The target is a peptidylprolyl isomerase from a Xanthomonadales bacterium.

Target sequence: MAIFINKVEISDEEIGREMQYHPAETREGAWHSAAQSLVIRQLLLQQAANNGLSADDALNSSSQQEEAVIDQLLEQDVKVPQADTATCRRFYDTHQESFIDKESGQRRAFDEVHEQIRGYIHTKAMRVAVAEYIKALSFEAEIKGFDL

Starting minibinder sequence: MSALAPLREAMLREYEKLFDSRHFYDPDGDKPYDDPRPKPALTKAQRRAYFKVSFERYFPPLLLNYAIDDLDEIEFD

Predicted starting complex, target first:
């Protein structure tokens, strides 16, 4: 039942302890989410180590230290350009219902929401890019006992 | 400071929704329960900080759930 990521074990005991952080609809869902979290974290930490970001302290790392290393890795390796104004305008035109002020019923002008639209589009693109980065790591890794 | 901060904030909001609407399970138990972790009496600001700490453990799986489209992140208030 153990999971291995490039010959590094993730034990059933570790997964069980992780479950407390994973709300789910079923026990199997909680287990799967917990296992998935540990697999992804291991992939990212191993890649960070390959890039020289955390070579000397992985055994004593806290959750906050691991999170900082993962952020540094992703900032270095995942680049997403900001959406240009034309892209923001098209989003605005195709999602008119999202820009109706609930209290007044009037649609907010593009210039009023342009910055929010740009941030939203970039955040979504970043999420996709990070997900694709993780999937690429999983294709290159030897993963046993778990389907990511 | 971090280029990922906006993403983390968006995903923290997603985590908070799951936290409030889903159940937790023990590895050996089959009964669902509300969040078992101790929750001190907190102000709204302290509660937000609490969710951010707990979210760090949940952040990796949320990255793979990228199909969620949540326009609630666009603030019109």
């Amino acid at each position: 039942m153990a999971i291995f990521i490039n010959k590094v074990e993730i034990s059933d005991e570790e997964i069980g302890r992780e479950m407390q952080y994973h709300p789910a609809e079923t026990r199997e869902g909680a287990w799967h989410s917990a296992a998935q979290s540990l697999v992804i974290r291991q992939l990212l930490l191993q890649q960070a180590a390959n890039n020289g970001l955390s070579a000397d302290d992985a055994l004593n790392s806290s959750s906050q230290q691991e999170e900082a290393v993962i952020d540094q890795l992703l900032e270095q390796d995942v680049k997403v350009p900001q959406a240009d104004t034309a892209t923001c305008r098209r989003f605005y035109d195709t999602h008119q219902e999202s820009f109706i002020d609930k209290e007044s019923g009037q649609r907010r002008a593009f210039d009023e929401v342009h910055e929010q639209i740009r941030g939203y589009i970039h955040t979504k693109a970043m999420r996709v890019a990070v997900a694709e980065y993780i999937k690429a790591l999983s294709f290159e890794a030897e993963i046993k006992g778990f389907d990511l | 400071m971090s280029a990922l901060a906006p993403l983390r904030e968006a995903m923290l909001r997603e985590y908070e929704k799951l936290f409030d609407s889903r159940h937790f399970y023990d590895p050996d138990g089959d009964k669902p329960y509300d969040d078992p972790r101790p929750k001190p009496a907190l102000t709204k600001a302290q509660r937000r900080a609490y969710f951010k700490v707990s979210f760090e453990r949940y952040f990796p799986p949320l990255l793979l759930n990228y199909a969620i489209d949540d326009l609630d992140e666009i603030e019109f208030d």

All structures and outcomes described here are computational predictions of the binding interface, not measurements.

## Position 4 in the first helix

The binder mutation L4→V is predicted to be neutral. Leucine rests against target D71, L74 and M126. Valine keeps D71 and L74 and adds a backbone hydrogen bond to target E75, while binder A3 takes over M126. A smaller hydrophobic side chain appears sufficient, but the starting design remains the current lead.

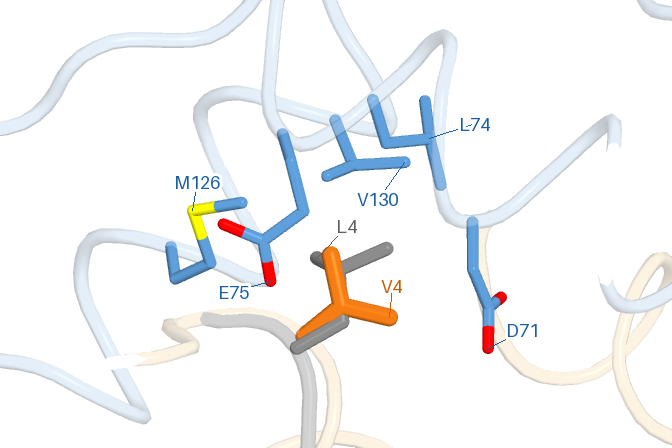
L4→V near target D71, L74, E75 and M126, with the old side chain gray, the new one orange and target residues blue. Dashes in these pictures mark polar contacts in a single prediction; a bond that most other predictions lack is treated as absent in the text.

## Positions 7 and 8

Together, L7→F and R8→Y are predicted to weaken binding. In the current lead, L7 lies against target T123, M126 and R127, and R8 forms salt bridges with target E67 and D71. The model cannot place the mutant reliably. Lost charge pairing or crowding by the rings could be responsible.

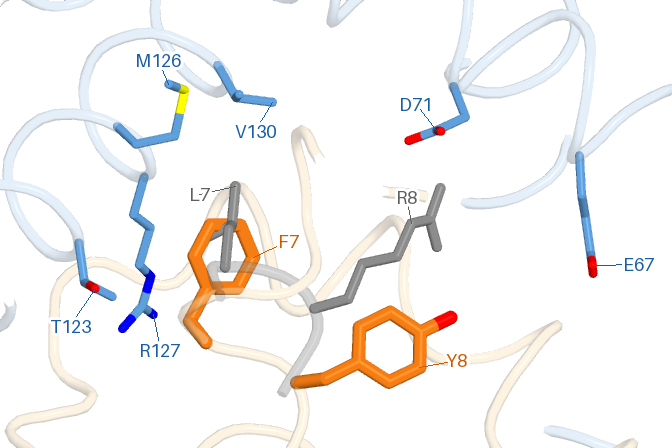
L7→F and R8→Y with target E67, D71, T123, M126 and R127.

## Positions 14 and 23

The mutant carrying E14→A and H23→Y comes out behind in the prediction, and its placement is uncertain. Alanine cannot keep the salt bridge from E14 to target R127. H23 bonds to target A24 backbone to backbone, which tyrosine could also do in principle, but the two effects cannot be separated.

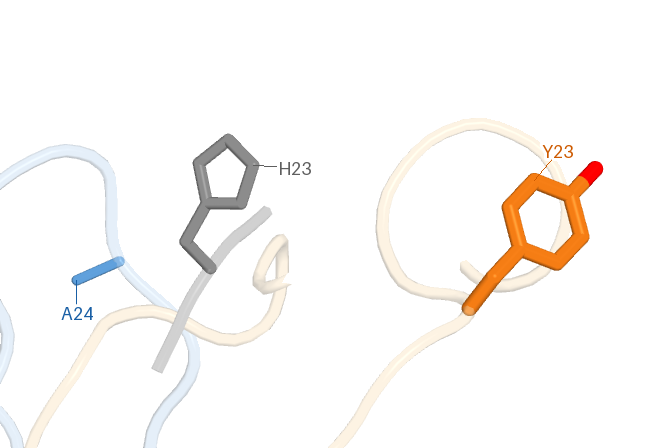
H23→Y beside target A24, with the mutant laid onto the earlier design's pose.

## Position 76 near the C-terminus

F76→L is predicted to be harmless, and the current lead stays. Like phenylalanine, leucine touches target F99 and V113, though the backbone hydrogen bond to target R108 gives way to simple contact. This patch seems to accept a hydrophobic side chain without a ring.

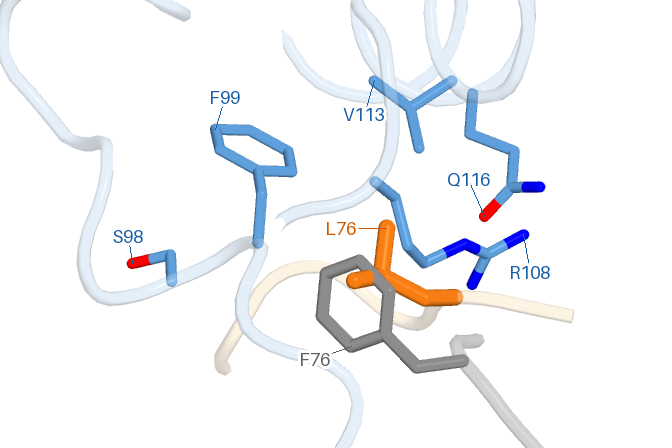
F76→L among target F99, R108 and V113.

## Positions 2 and 70

With S2→V and D70→I, the binder is less likely to bind, by the model. S2 hydrogen-bonds to target E75, whereas D70 only grazes target Y120. Losing the serine hydroxyl is a plausible cost, but no dependable binding arrangement emerges, and either mutation could be the cause.

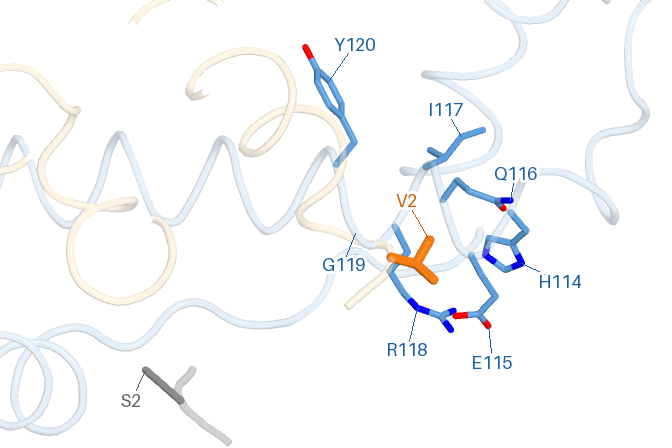
S2→V with target residues H114 to Y120, the mutant laid onto the earlier design's pose.

## Positions 56 and 76

The pairing of E56→R and F76→W is predicted to strengthen binding, and this mutant becomes the current lead. In the second helix, E56 offers only a backbone hydrogen bond to target R41; arginine instead forms a salt bridge with target E67. Tryptophan retains target F99 and reaches Q116 and I117 in place of V113 and R108. Complementary charge and a broader ring may both contribute. The salt bridge from binder E14 to target R127 disappears, so it seems dispensable.

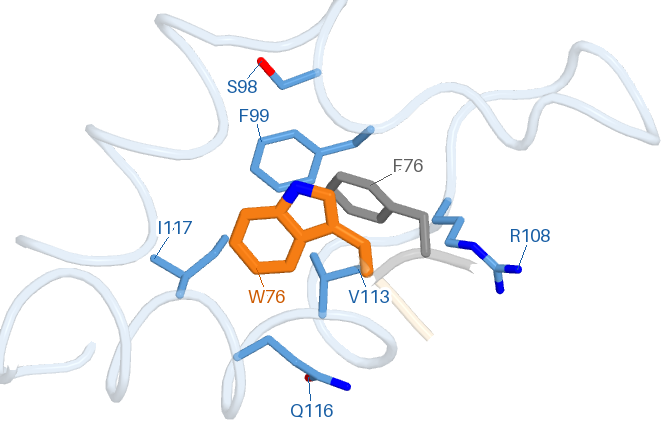
F76→W among target F99, R108, V113, Q116 and I117.

## Position 24 in the long loop

F24→Q is predicted to be deleterious. The phenylalanine ring covers target Y21, H22 and P23, while glutamine merely brushes target Q20. Neighboring binder Y25 also loses its hydrogen bond to the backbone of target E25. The ring probably suits these cyclic side chains better than a flexible amide does, and may steady the loop.

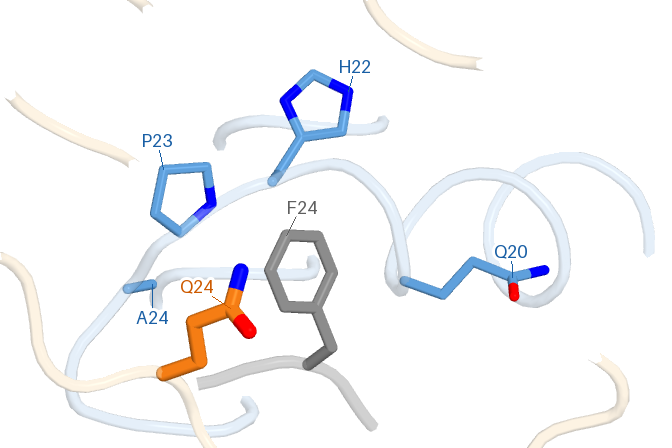
F24→Q near target Q20, H22 and P23, with the old binder laid onto the new pose.

## Position 64 in the second helix

The prediction puts L64→A behind the current lead. Leucine fills a largely hydrophobic site formed by target I40, A131, I134, K135 and L148. Alanine loses these contacts and scarcely reaches target R127, and the salt bridge from binder R56 to target E67 also goes. A methyl group is presumably too short to anchor the helix.

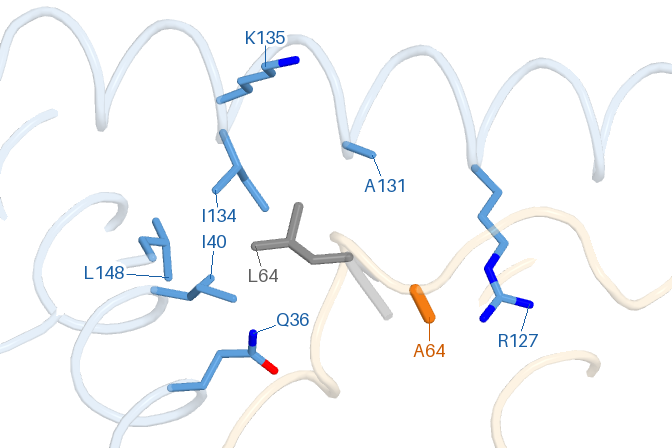
L64→A with target I40, R127, A131, I134 and L148.

## Positions 18, 25 and 28

Combined, L18→I, Y25→L and D28→H are predicted to be strongly harmful, leaving the binder's position unresolved. In the current lead, L18 and D28 have little or no contact, whereas Y25 lies along target T26, R27 and A30 and hydrogen-bonds to the backbone of target E25 and R27. Removing its ring and hydroxyl is the likeliest cause, although that change is not isolated.

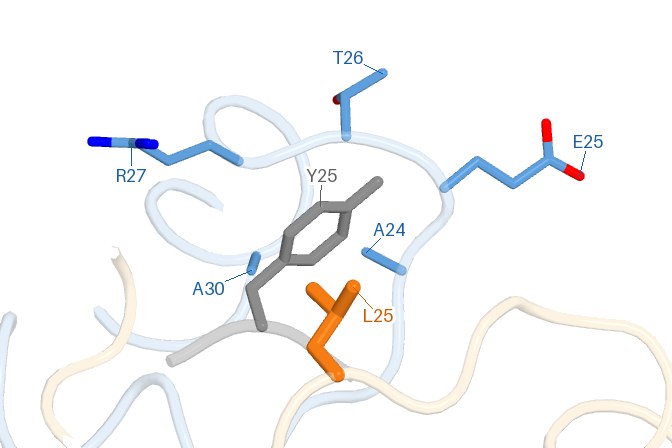
Y25→L beside target E25, T26, R27 and A30.

## Positions 7 and 71

A binder with L7→Y and L71→I is far less likely to bind, by the model, which finds no convincing placement for it. L7 normally meets target T123, M126 and R127, and binder L71 meets target F91, H95 and Y120. An aromatic residue at position 7 again accompanies a setback, suggesting limited room, but isoleucine's different branching could also matter.

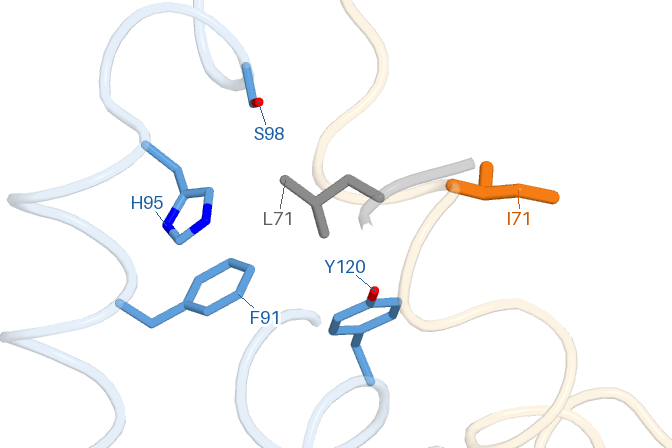
L71→I near target F91, H95 and Y120, with the mutant laid onto the earlier design's pose.

## Positions 22 and 24

The mutant with R22→A and F24→E falls far behind in the prediction. Alanine gives up arginine's contacts with target P23 and A24 and its salt bridge to target E25. Glutamate leaves the target Y21–P23 surface, and binder H23 and Y25 lose hydrogen bonds to the target backbone. The loop seems to loosen as a whole, consistent with the earlier polar replacement of F24.

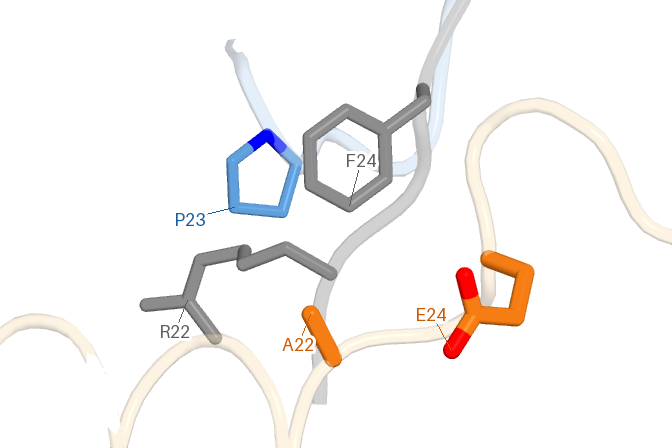
F24→E and R22→A near target P23, with the old binder laid onto the new pose.

## Position 4 near the N-terminus

L4→K is predicted to weaken binding greatly. Leucine contacts target D71 and L74. Lysine forms a salt bridge with target E75 and hydrogen-bonds to the backbone of target L74 and V78, but binder A3 loses target E75 and binder R8 loses its salt bridge to target E67. The new bonds alone do not explain the outcome. Since valine is tolerated, the cost may lie in seating a long, charged side chain beside target L74 and M126.

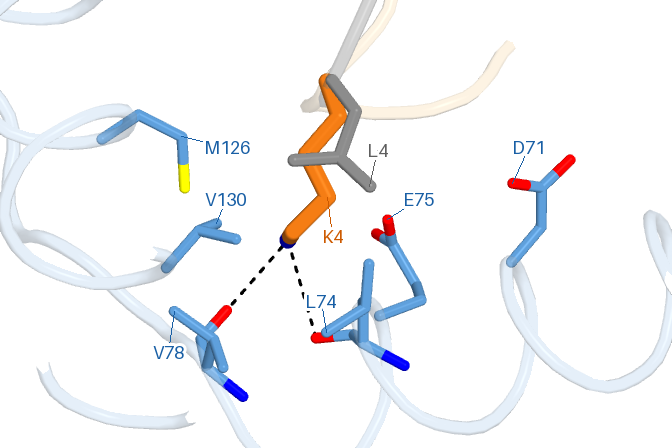
L4→K among target D71, L74, E75, V78 and M126.

## Position 58 in the second helix

Y58→M is predicted to be beneficial and gives the new current lead. Both side chains contact target H22 and P23, and the only other difference is that binder L63 loses target I134. Flexible methionine may fit more easily, but the contacts do not account for the gain.

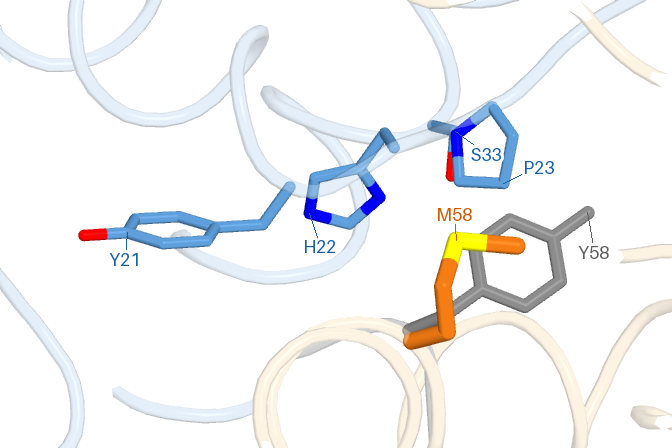
Y58→M beside target H22 and P23.

## Positions 6, 61 and 69

The combination of P6→A, P61→V and D69→I comes out ahead in the prediction, and all three are carried forward. Position 6 only skims target T123 before and after. Valine keeps proline's contacts with target Q36 and S37 and adds S33. Position 69, previously just touching target Y120, now makes a backbone hydrogen bond to target R127. Replacing prolines may also favor the helices, but no single mutation can be credited.

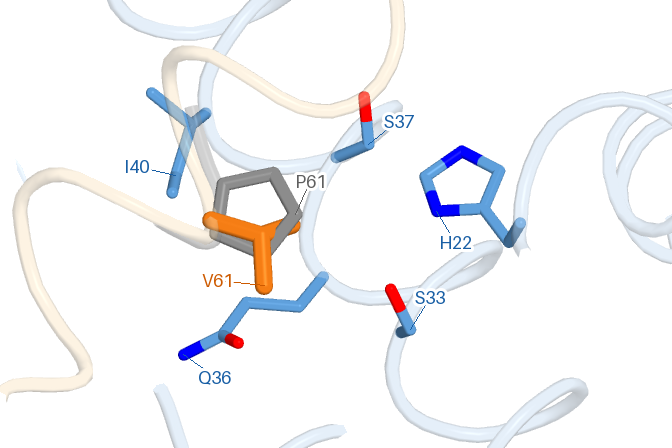
P61→V against target S33, Q36 and S37.

## Positions 32 and 76

Introducing P32→L and W76→L is predicted to be neutral, so neither is kept. Leucine 32 reaches target Q20, where proline has no lasting contact. Tryptophan spans target F91, S98, F99, Q116, I117 and Y120, of which leucine retains only F99 and Q116. Either the gain offsets the loss or, as F76→L suggests, this site does not depend much on a ring.

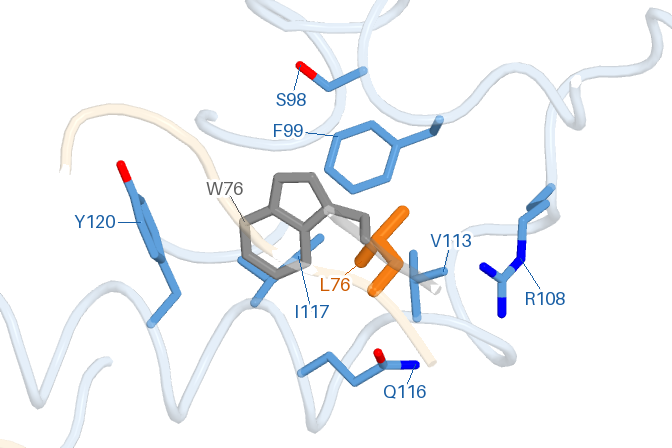
W76→L among target S98, F99, Q116, I117 and Y120.

## Positions 7 and 64

L7→E with L64→V is predicted to be highly deleterious. Glutamate trades leucine's fit against target T123, M126 and R127 for a salt bridge with R127. Valine keeps target I40 and I134 but no longer reaches A131 or L148. Both mutations reduce nonpolar contact, and the second echoes L64→A, though their shares of the loss are unknown.

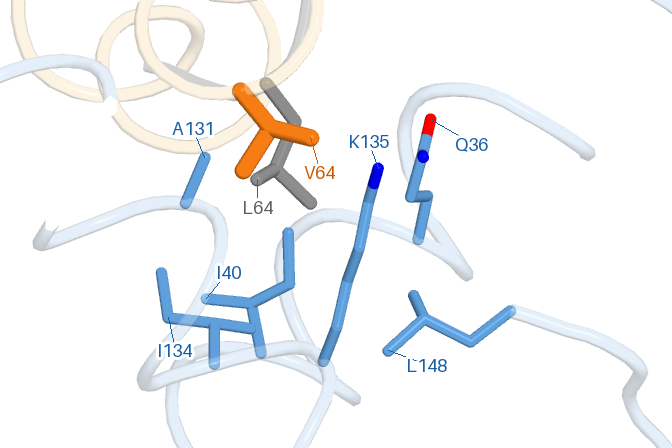
L64→V with target I40, A131, I134 and L148.

## Position 4 revisited

On the current lead, L4→V again comes out level in the prediction and is not adopted. Valine keeps target D71, L74 and E75, loses M126 and gains a backbone hydrogen bond to E75. The position appears more tolerant of shortening than of added charge.

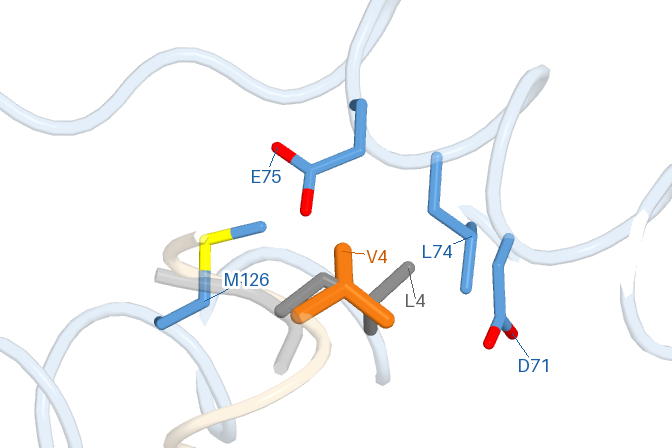
L4→V with target D71, L74, E75 and M126.

## What the predictions favor

The best design carries P6→A, E56→R, Y58→M, P61→V, D69→I and F76→W. Its interface is confidently modelled, and it is predicted to be far more likely to bind than the starting design.

Final sequence: MSALAALREAMLREYEKLFDSRHFYDPDGDKPYDDPRPKPALTKAQRRAYFKVSFRRMFPVLLLNYAIIDLDEIEWD

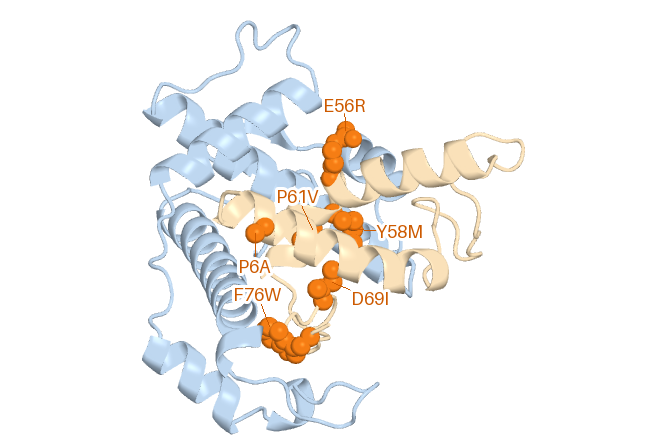
The final complex, with the target pale blue, the binder pale orange and side chains that differ from the start as orange spheres.

The predictions favor hydrophobic anchors at several separate sites. Single mutations give the clearest evidence: leucine at binder position 64 for the site around target I40 and I134, phenylalanine at 24 against target P23, leucine or valine at 4 beside target L74, and methionine over tyrosine at 58. Position 76 accepts several large hydrophobic side chains against target F99.

Combined mutations give more tentative support to binder L7 near target M126, Y25 along target E25–R27, V61 at target S33–S37, and arginines at 8, 22 and 56 facing the acidic target residues D71, E25 and E67, respectively.

The changes to avoid are shortening L64, making position 24 polar, placing lysine at 4 and, less certainly, putting rings or charge at 7. In these predictions, a new salt bridge does not make up for displacing a well-fitted hydrophobic side chain.